# A minibinder against molybdopterin adenylyltransferase

The target is molybdopterin adenylyltransferase from Desulfovibrionaceae, possibly just one domain of it: MTSEGYALAWVTLSDKGAQGQREDASGPCIAAMVRESMPLRYEQGFMLPDDGAQLRALLTELALVQRYDIIITTGGTGLGPRDVTPEATSAVIEKRLQGFEQAMLAASLAKTPHAVISRALAGTLGGAIIINLPGSRKAVAENLEAVLPALPHALAKLQGDPSDCAQA

We start from this helical minibinder of 75 residues: MRRYRYEELSELFEEFLEENVPGYDEFSAFLRSVRKNGTDPDGDSFREFQREFPEIFRQMPEAYDEFFDFLRRNR

Computed backbone of the complex, before any changes:
């Protein structure tokens, strides 16, 4: 017997969170918002330091081995020296989803002109969609709300479209 | 250049990790347990796992990078 729904992973990037020195309010927010919007068959949160190699490894594992449908990161999208989430994400994705990025940026810019420095991206890896979100709970909610309505349709296209190399 | 089915790649990757990454078996078992039992929305189980097996994420990235590069060369 199989459950219906999507598999969700979220990944919080925080040096202090990974050391147990900060509570993660953003991950639970992501989980709650997706759960209200889409049926989930399971979900899992992860906490990593701001480390690009570890993020690449986890994204690859979740997308290609565990075969999650939705992988959402929070944190590491600014201009600080430890902000490497977009570069790690870019290194593993196959297709970039600029429309998702623009929708999220537009939502953030409606709140503050400082959002123009955001480096968050979205893309695909295998059958998964990976989305970078900012680190604060408020920004997470603003950005995720902008793209949640499109996720079911995007996943249907990704997973039902002509095959990767294995099917072609 | 050889093409792999997606399921074959997942199996090969898992085998590669089992052979080359200390602690991968424990990580793999944790992930399967979460999938079988459902939700850990606060991440508490994952943080407990990290405390018990601190080396897993310090040693995995090179193995993942190597396999991912192999995947790109052979797609």
């Amino acid at each position: 017997m199989t459950s219906e729904g999507y598999a969700l992973a979220w990944v919080t990037l925080s040096d202090k969170g990974a050391q147990g020195q900060r509570e993660d309010a953003s991950g639970p927010c992501i989980a709650a918002m997706v759960r209200e919007s889409m049926p989930l068959r399971y979900e899992q949160g992860f906490m990593l330091p701001d480390d690009g190699a570890q993020l690449r490894a986890l994204l690859t594992e979740l997308a290609l081995v565990q075969r999650y449908d939705i992988i959402i990161t929070t944190g590491g999208t600014g201009l600080g020296p430890r902000d490497v989430t977009p570069e790690a994400t870019s290194a593993v994705i196959e297709k970039r989803l600029q429309g998702f990025e623009q929708a999220m940026l537009a939502a953030s810019l409606a709140k503050t002109p400082h959002a123009v420095i955001s480096r968050a991206l979205a893309g695909t890896l295998g059958g998964a969609i990976i989305i970078n979100l900012p680190g604060s709970r408020k920004a997470v909610a603003e950005n995720l709300e902008a793209v949640l309505p499109a996720l079911p349709h995007a996943l249907a296209k990704l997973q039902g479209d002509p095959s990767d190399c294995a099917q072609a | 250049m050889r093409r792999y089915r997606y399921e074959e790649l997942s199996e090969l990757f898992e085998e590669f990790l089992e052979e080359n990454v200390p602690g991968y078996d424990e990580f793999s078992a944790f992930l399967r347990s979460v999938r079988k039992n459902g939700t850990d929305p606060d991440g508490d189980s994952f943080r407990e796992f990290q405390r018990e097996f601190p080396e897993i994420f310090r040693q995995m990235p090179e193995a993942y990078d190597e396999f991912f590069d192999f995947l790109r060369r052979n797609r």

Let's look at the site. On one side is a target helix carrying A53, Q54, R56, A57, T60, E61, L64 and V65, with V92 and L125 nearby. On the other is a target strand running from Y42 to L48. The binder's first and fourth helices face the helical side, its third helix and the preceding loop follow the strand, and its second helix bridges the two.

Every structure and outcome here comes from a prediction model, and none from a laboratory measurement. Each variant is built on the best design so far and compared with it.

## The loop before the fourth helix

We begin with R58K, at a binder arginine that has no lasting contact with the target. This variant comes out ahead in the prediction, and K58 is carried forward. The lysine keeps the positive charge and makes no lasting contact either. Elsewhere, binder F27 picks up target F46 and binder P41 picks up target E43, while the binder's L31 and V34 give up some packing. These contacts offer no clear explanation for the gain.

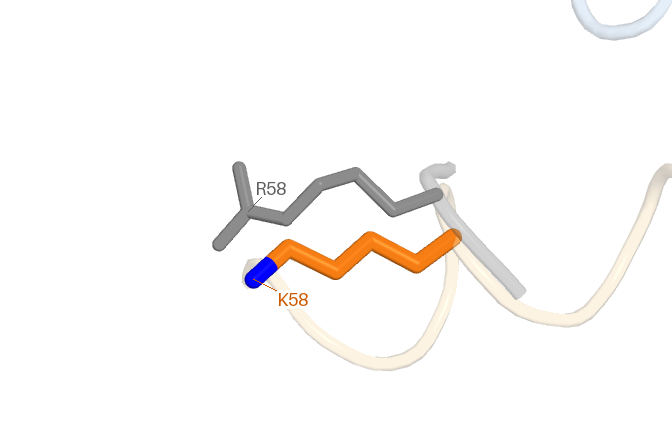
The binder's R58K replacement, with the old side chain in gray and the new one in orange; target residues, blue in these close-ups, are too distant to appear here. Only one of the repeated predictions is pictured each time, with dashes for its possible hydrogen bonds; the description keeps to bonds found in a majority of the models.

Next door, F57L replaces a binder phenylalanine that only grazes target Q54. Predicted binding is weaker, so F57 stays. The leucine does settle against Q54, but the binder's F27, F30 and F46 each lose a contact along the target strand. Perhaps the larger ring helps hold those neighboring aromatics in place.

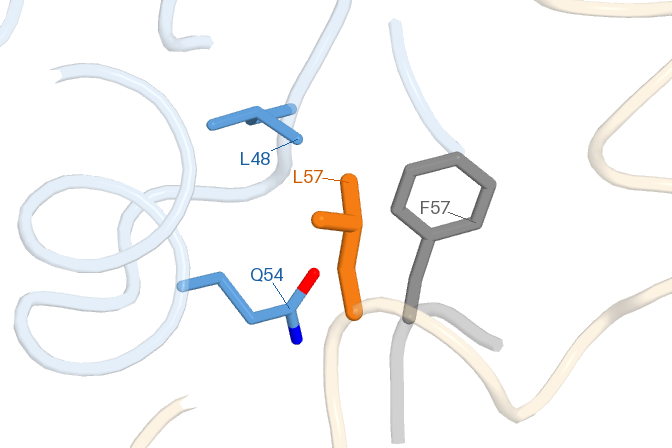
Binder F57L beside target L48 and Q54.

## The first three helices

Now we combine L17M, L31T and V34Y. In the binder, L17 brushes target E61, L31 rests on target F46 and Q66, and V34 lightly touches target Q44. The result is a large predicted loss, and we keep none of them. The model cannot place this binder with confidence, so we have no new contacts to read. Threonine may offer too little hydrophobic surface, or tyrosine may crowd the strand, but we cannot separate the effects.

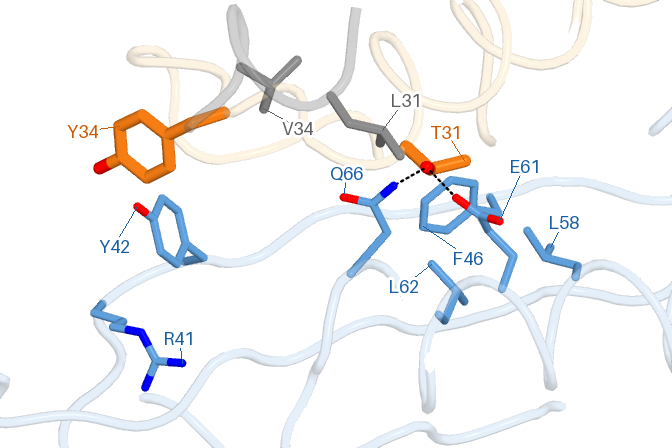
Binder L31T and V34Y among target R41, Y42, F46, L58, E61, L62 and Q66.

What about L31M alone, replacing that same leucine against target F46 and Q66? It is predicted to be harmless, with no clear benefit, and the best design so far keeps L31. Methionine, hydrophobic like leucine but longer and more flexible, retains both partners and also reaches target Y68. Here the extra reach leaves the outcome about the same.

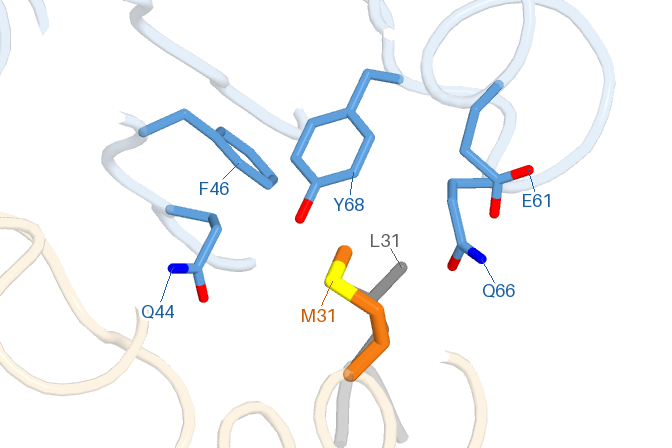
Binder L31M with target Q44, F46, E61, Q66 and Y68.

The next variant carries Y6A, R35A and F46R. Binder Y6 lies against target L64 and G126, binder R35 hydrogen-bonds to target Y42 and Q66, and binder F46 sits on the target's F46 and M47. Predicted affinity decreases, and the variant is dropped. The binder shifts on the target. Its A6 only skims target R67, its A35 touches target Y42 without the hydrogen bonds, and its R46 barely meets the strand. Losing those bonds or putting a charge on a hydrophobic patch could each be costly.

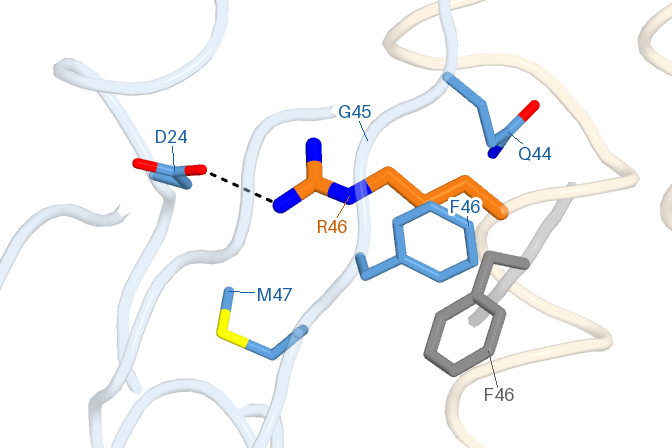
Binder F46R near target D24, Q44, G45, F46 and M47.

Within the first helix, we try Y6D, E7D and S10A together. Binder Y6 contacts target L64 and G126, E7 grazes target R67, and S10 hydrogen-bonds to R67 and the backbone of L64. This time predicted affinity increases, and all three replacements are carried forward. Binder A10 nestles against target V65, and binder F13 gains target L64. Both aspartates only brush target R67, though their negative charge may suit its surroundings. Alanine also favors a helix more than serine does. Whichever replacement matters, the tyrosine's packing and the serine's hydrogen bonds appear dispensable in this combination.

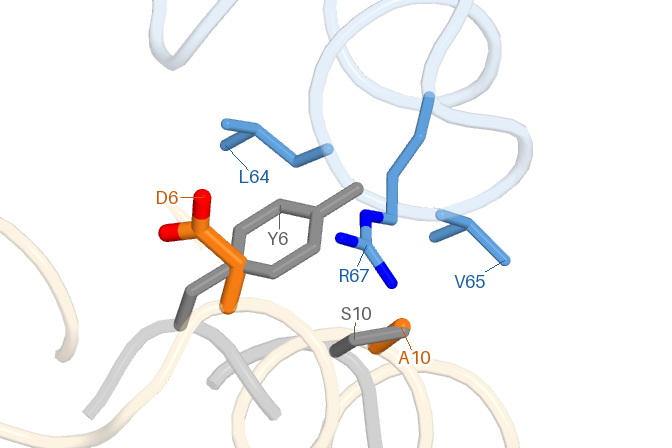
Binder Y6D and S10A near target L64, V65 and R67, with the old binder laid onto the new pose.

## The fourth helix and the strand edge

Here we make F57Q, P61V and Y64L. Binder F57 grazes target Q54, and P61 sits against target A53 and Q54. Binder Y64 lies across target A57, T60 and E61 and hydrogen-bonds to that glutamate. The variant falls far behind in the prediction and is set aside. No reliable pose emerges. Leucine cannot supply the tyrosine's hydrogen bond, which is one plausible cause, but losing the proline or the phenylalanine could also disturb the start of this helix.

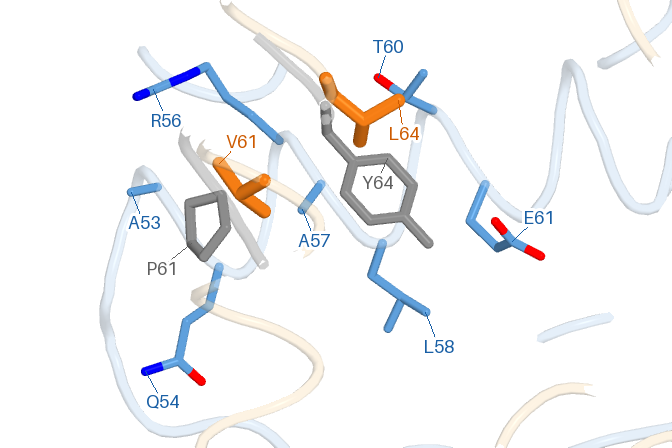
Binder Y64L and P61V with target A53, Q54, R56, A57, L58, T60 and E61, the variant laid onto the earlier design's pose.

Over at the strand, Q50N shortens a binder glutamine that hydrogen-bonds to the backbone of target M47. The replacement is predicted to be harmful, so Q50 remains. The asparagine makes no stable target contact. It has the same amide on a side chain one carbon shorter, and in this setting it seems to fall short of the backbone.

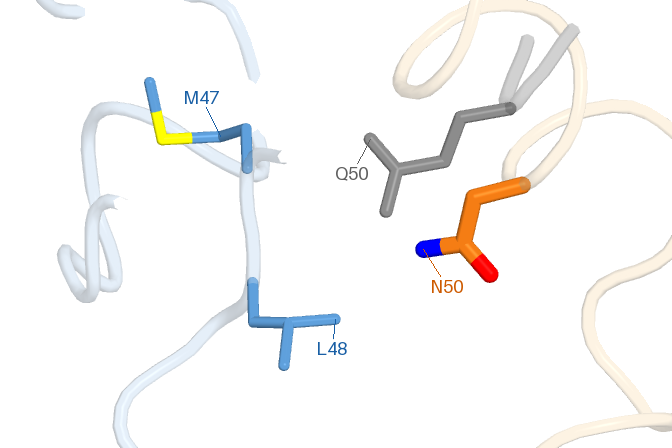
Binder Q50N next to target M47 and L48.

Then come V34I and F68N. Binder V34 lightly touches target E43 and Q44, while binder F68 rests on target L64 and V92. We get weaker predicted binding and retain neither. The isoleucine packs against target Q44 and the asparagine hydrogen-bonds to target T60, but binder D40 loses its backbone bond to target E43. A small amide is probably a poor substitute for a ring on this hydrophobic patch, although the isoleucine may share responsibility.

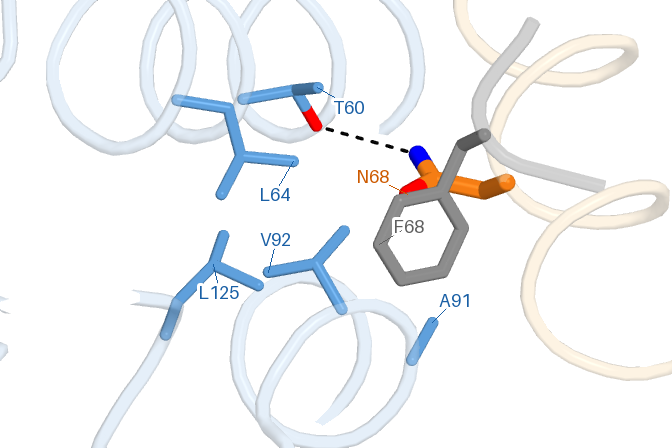
Binder F68N among target T60, L64, A91, V92 and L125.

Now we pair two replacements we have already met, L31M and Q50N. At this point binder L31 contacts target F46, E61 and Q66, and binder Q50 bonds to the backbone of target M47. Together they give a large predicted gain, and this becomes the best design so far.

Binder M31 again reaches target Y68, and now N50 does make the hydrogen bond to target M47. Binder G38 forms a backbone-to-backbone hydrogen bond with target E43, and the backbone of binder D40 bonds to E43 too. Meanwhile, the first helix gives up some packing. One reading is that the binder settles toward the strand, where the shorter amide can now reach. Neither replacement helped alone, although L31M was tested before the first helix changed. The effect of a replacement can depend on the rest of the design.

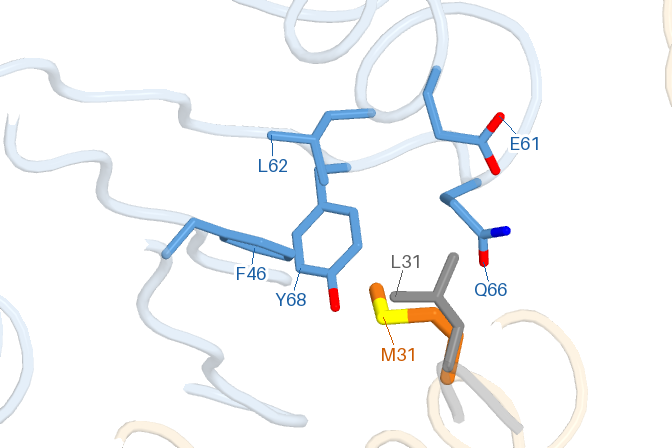
Binder L31M with target F46, E61, L62, Q66 and Y68.

## The loop beside the strand and the aromatic residues

Consider F13K, G38F and P54S. Binder F13 leans on target V65, G38 pairs its backbone with target E43, and P54 has no regular target partner. Predicted binding is much weaker, and the variant is discarded. The pose moves: binder K13 still touches target V65 and S54 remains out of contact, but F38 packs against target E43 in place of the backbone bond. Glycine allows backbone shapes that phenylalanine resists, which may matter in this loop. The new charge at binder position 13 is another suspect.

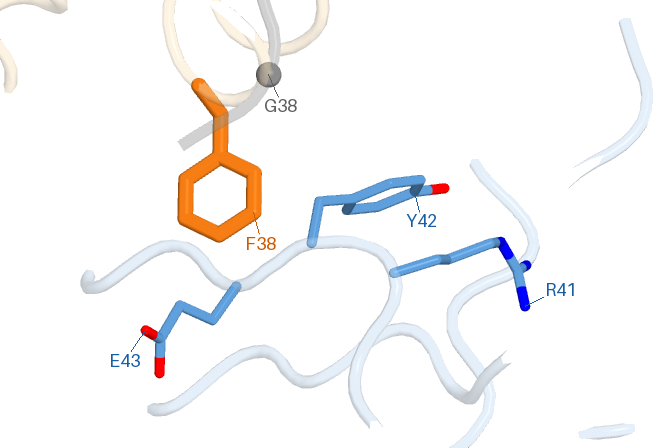
Binder G38F by target R41, Y42 and E43, with the old binder laid onto the new pose.

We turn to R35F, S45Y and Y64K. Binder R35 lies on target Y42 and hydrogen-bonds to Q66, S45 hydrogen-bonds to target Q44, and Y64 covers target A57, T60 and E61, bonding to the glutamate. Predicted affinity decreases sharply, so the originals stay. The model finds no dependable placement. Altering hydrogen-bonding side chains across the site may be too much at once, and lysine's possible attraction to target E61 does not rescue the combination.

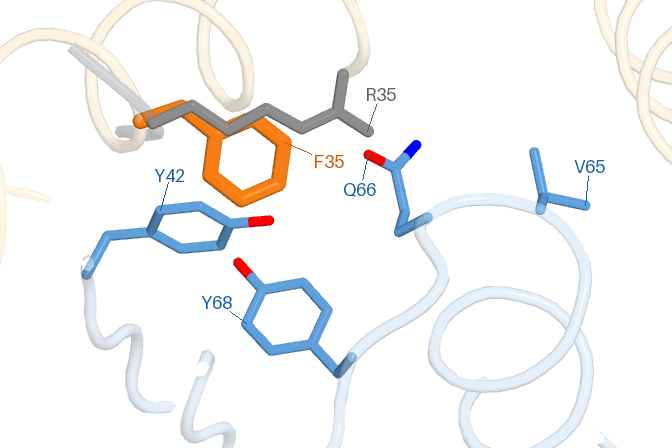
Binder R35F near target Y42, V65, Q66 and Y68, the variant laid onto the earlier design's pose.

F13K and G38F return, now with F53L. Binder F13 starts against target V65 and G38 is backbone-bonded to target E43, while F53 has no steady hold on the target. This variant also comes out far behind in the prediction and is dropped. Its pose is too uncertain to interpret. The replacements shared with the earlier variant are natural suspects, though F53 could be supporting the binder's own fold.

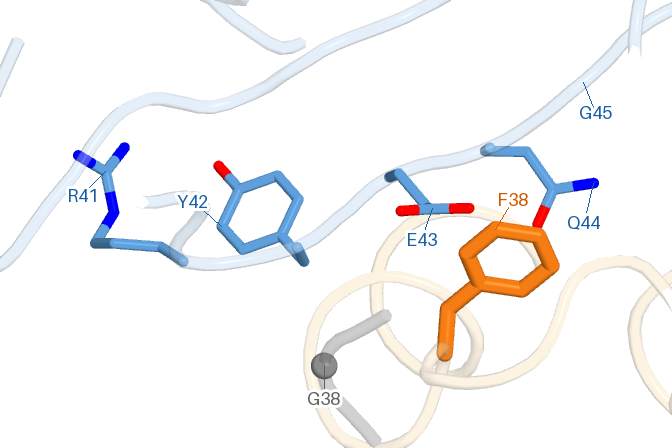
Binder G38F along target R41, Y42, E43, Q44 and G45, the variant laid onto the earlier design's pose.

Keeping the glycine, we combine F13K with F27L, replacing the binder rings that rest on target V65 and E61, respectively. The pair is predicted to be very harmful, and both rings stay. The binder shifts, with K13 moving onto target L64 and L27 scarcely reaching target E61. Binder M31 loses target Y68, and G38 loses its backbone bond. Every variant containing F13K has fared much worse, suggesting that a charge is unwelcome by this hydrophobic patch, though it is never tested alone.

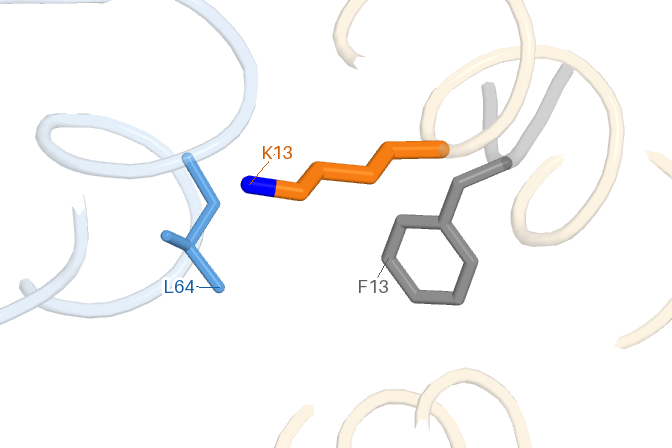
Binder F13K beside target L64, with the old binder laid onto the new pose.

Now F27L is paired with F68L. Binder F27 contacts target E61, and binder F68 contacts target V92 and L125. The outcome is a predicted loss, so neither is kept. Again binder L27 only brushes target E61. Binder L68 touches target T60 and V92 but misses L125, and new hydrogen bonds from binder R72 to the target backbone do not compensate. Leucine is hydrophobic, but it may be too small at one or both positions.

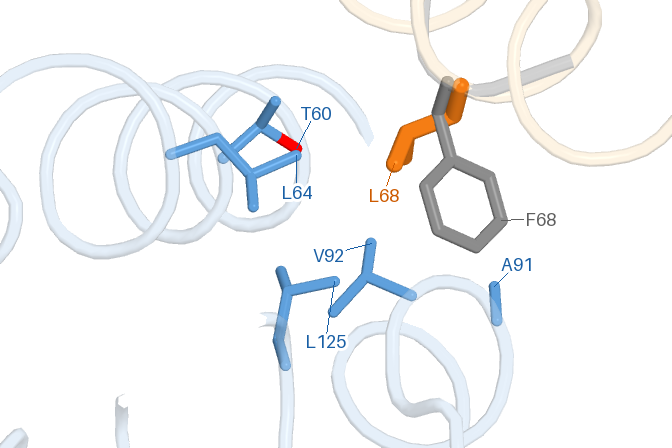
Binder F68L among target T60, L64, A91, V92 and L125.

## The whole interface

The best design overall carries Y6D, E7D, S10A, L31M, Q50N and R58K. It comes out far ahead of the start in the prediction, with a confidently modelled interface: MRRYRDDELAELFEEFLEENVPGYDEFSAFMRSVRKNGTDPDGDSFREFNREFPEIFKQMPEAYDEFFDFLRRNR

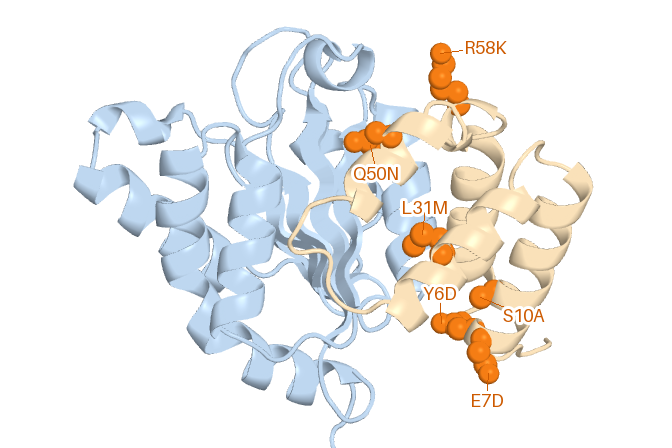
The whole final complex, with the target in pale blue, the binder in pale orange and the side chains that differ from the start as orange spheres.

So what does this target want? Along its strand, the predictions favor close hydrogen bonding: the backbones of binder G38 and D40 with target E43, binder S45 with target Q44, and an amide at binder position 50 with the backbone of target M47. They favor asparagine there when it is paired with binder M31, which reaches target F46, Q66 and Y68. Nearby, binder F46 covers target W10, F46 and M47, and binder R35 bonds to target Q66.

On the helical side, the predictions favor aromatic residues: binder F13 on target V65, F27 on target E61, F57 by target Q54, and F68 on target V92 and L125. Binder Y24 and Y64 add hydroxyls that bond to target E61. Salt bridges, from binder D65 to target R56 and binder R75 to target E94, complete the edge, though they are untested.

The predictions argue against shrinking those phenylalanines, putting charges at binder positions 13 and 46, adding bulk at position 38, or giving up R35 and Y64. Most of these warnings come from combined replacements, so they are less certain for any single position.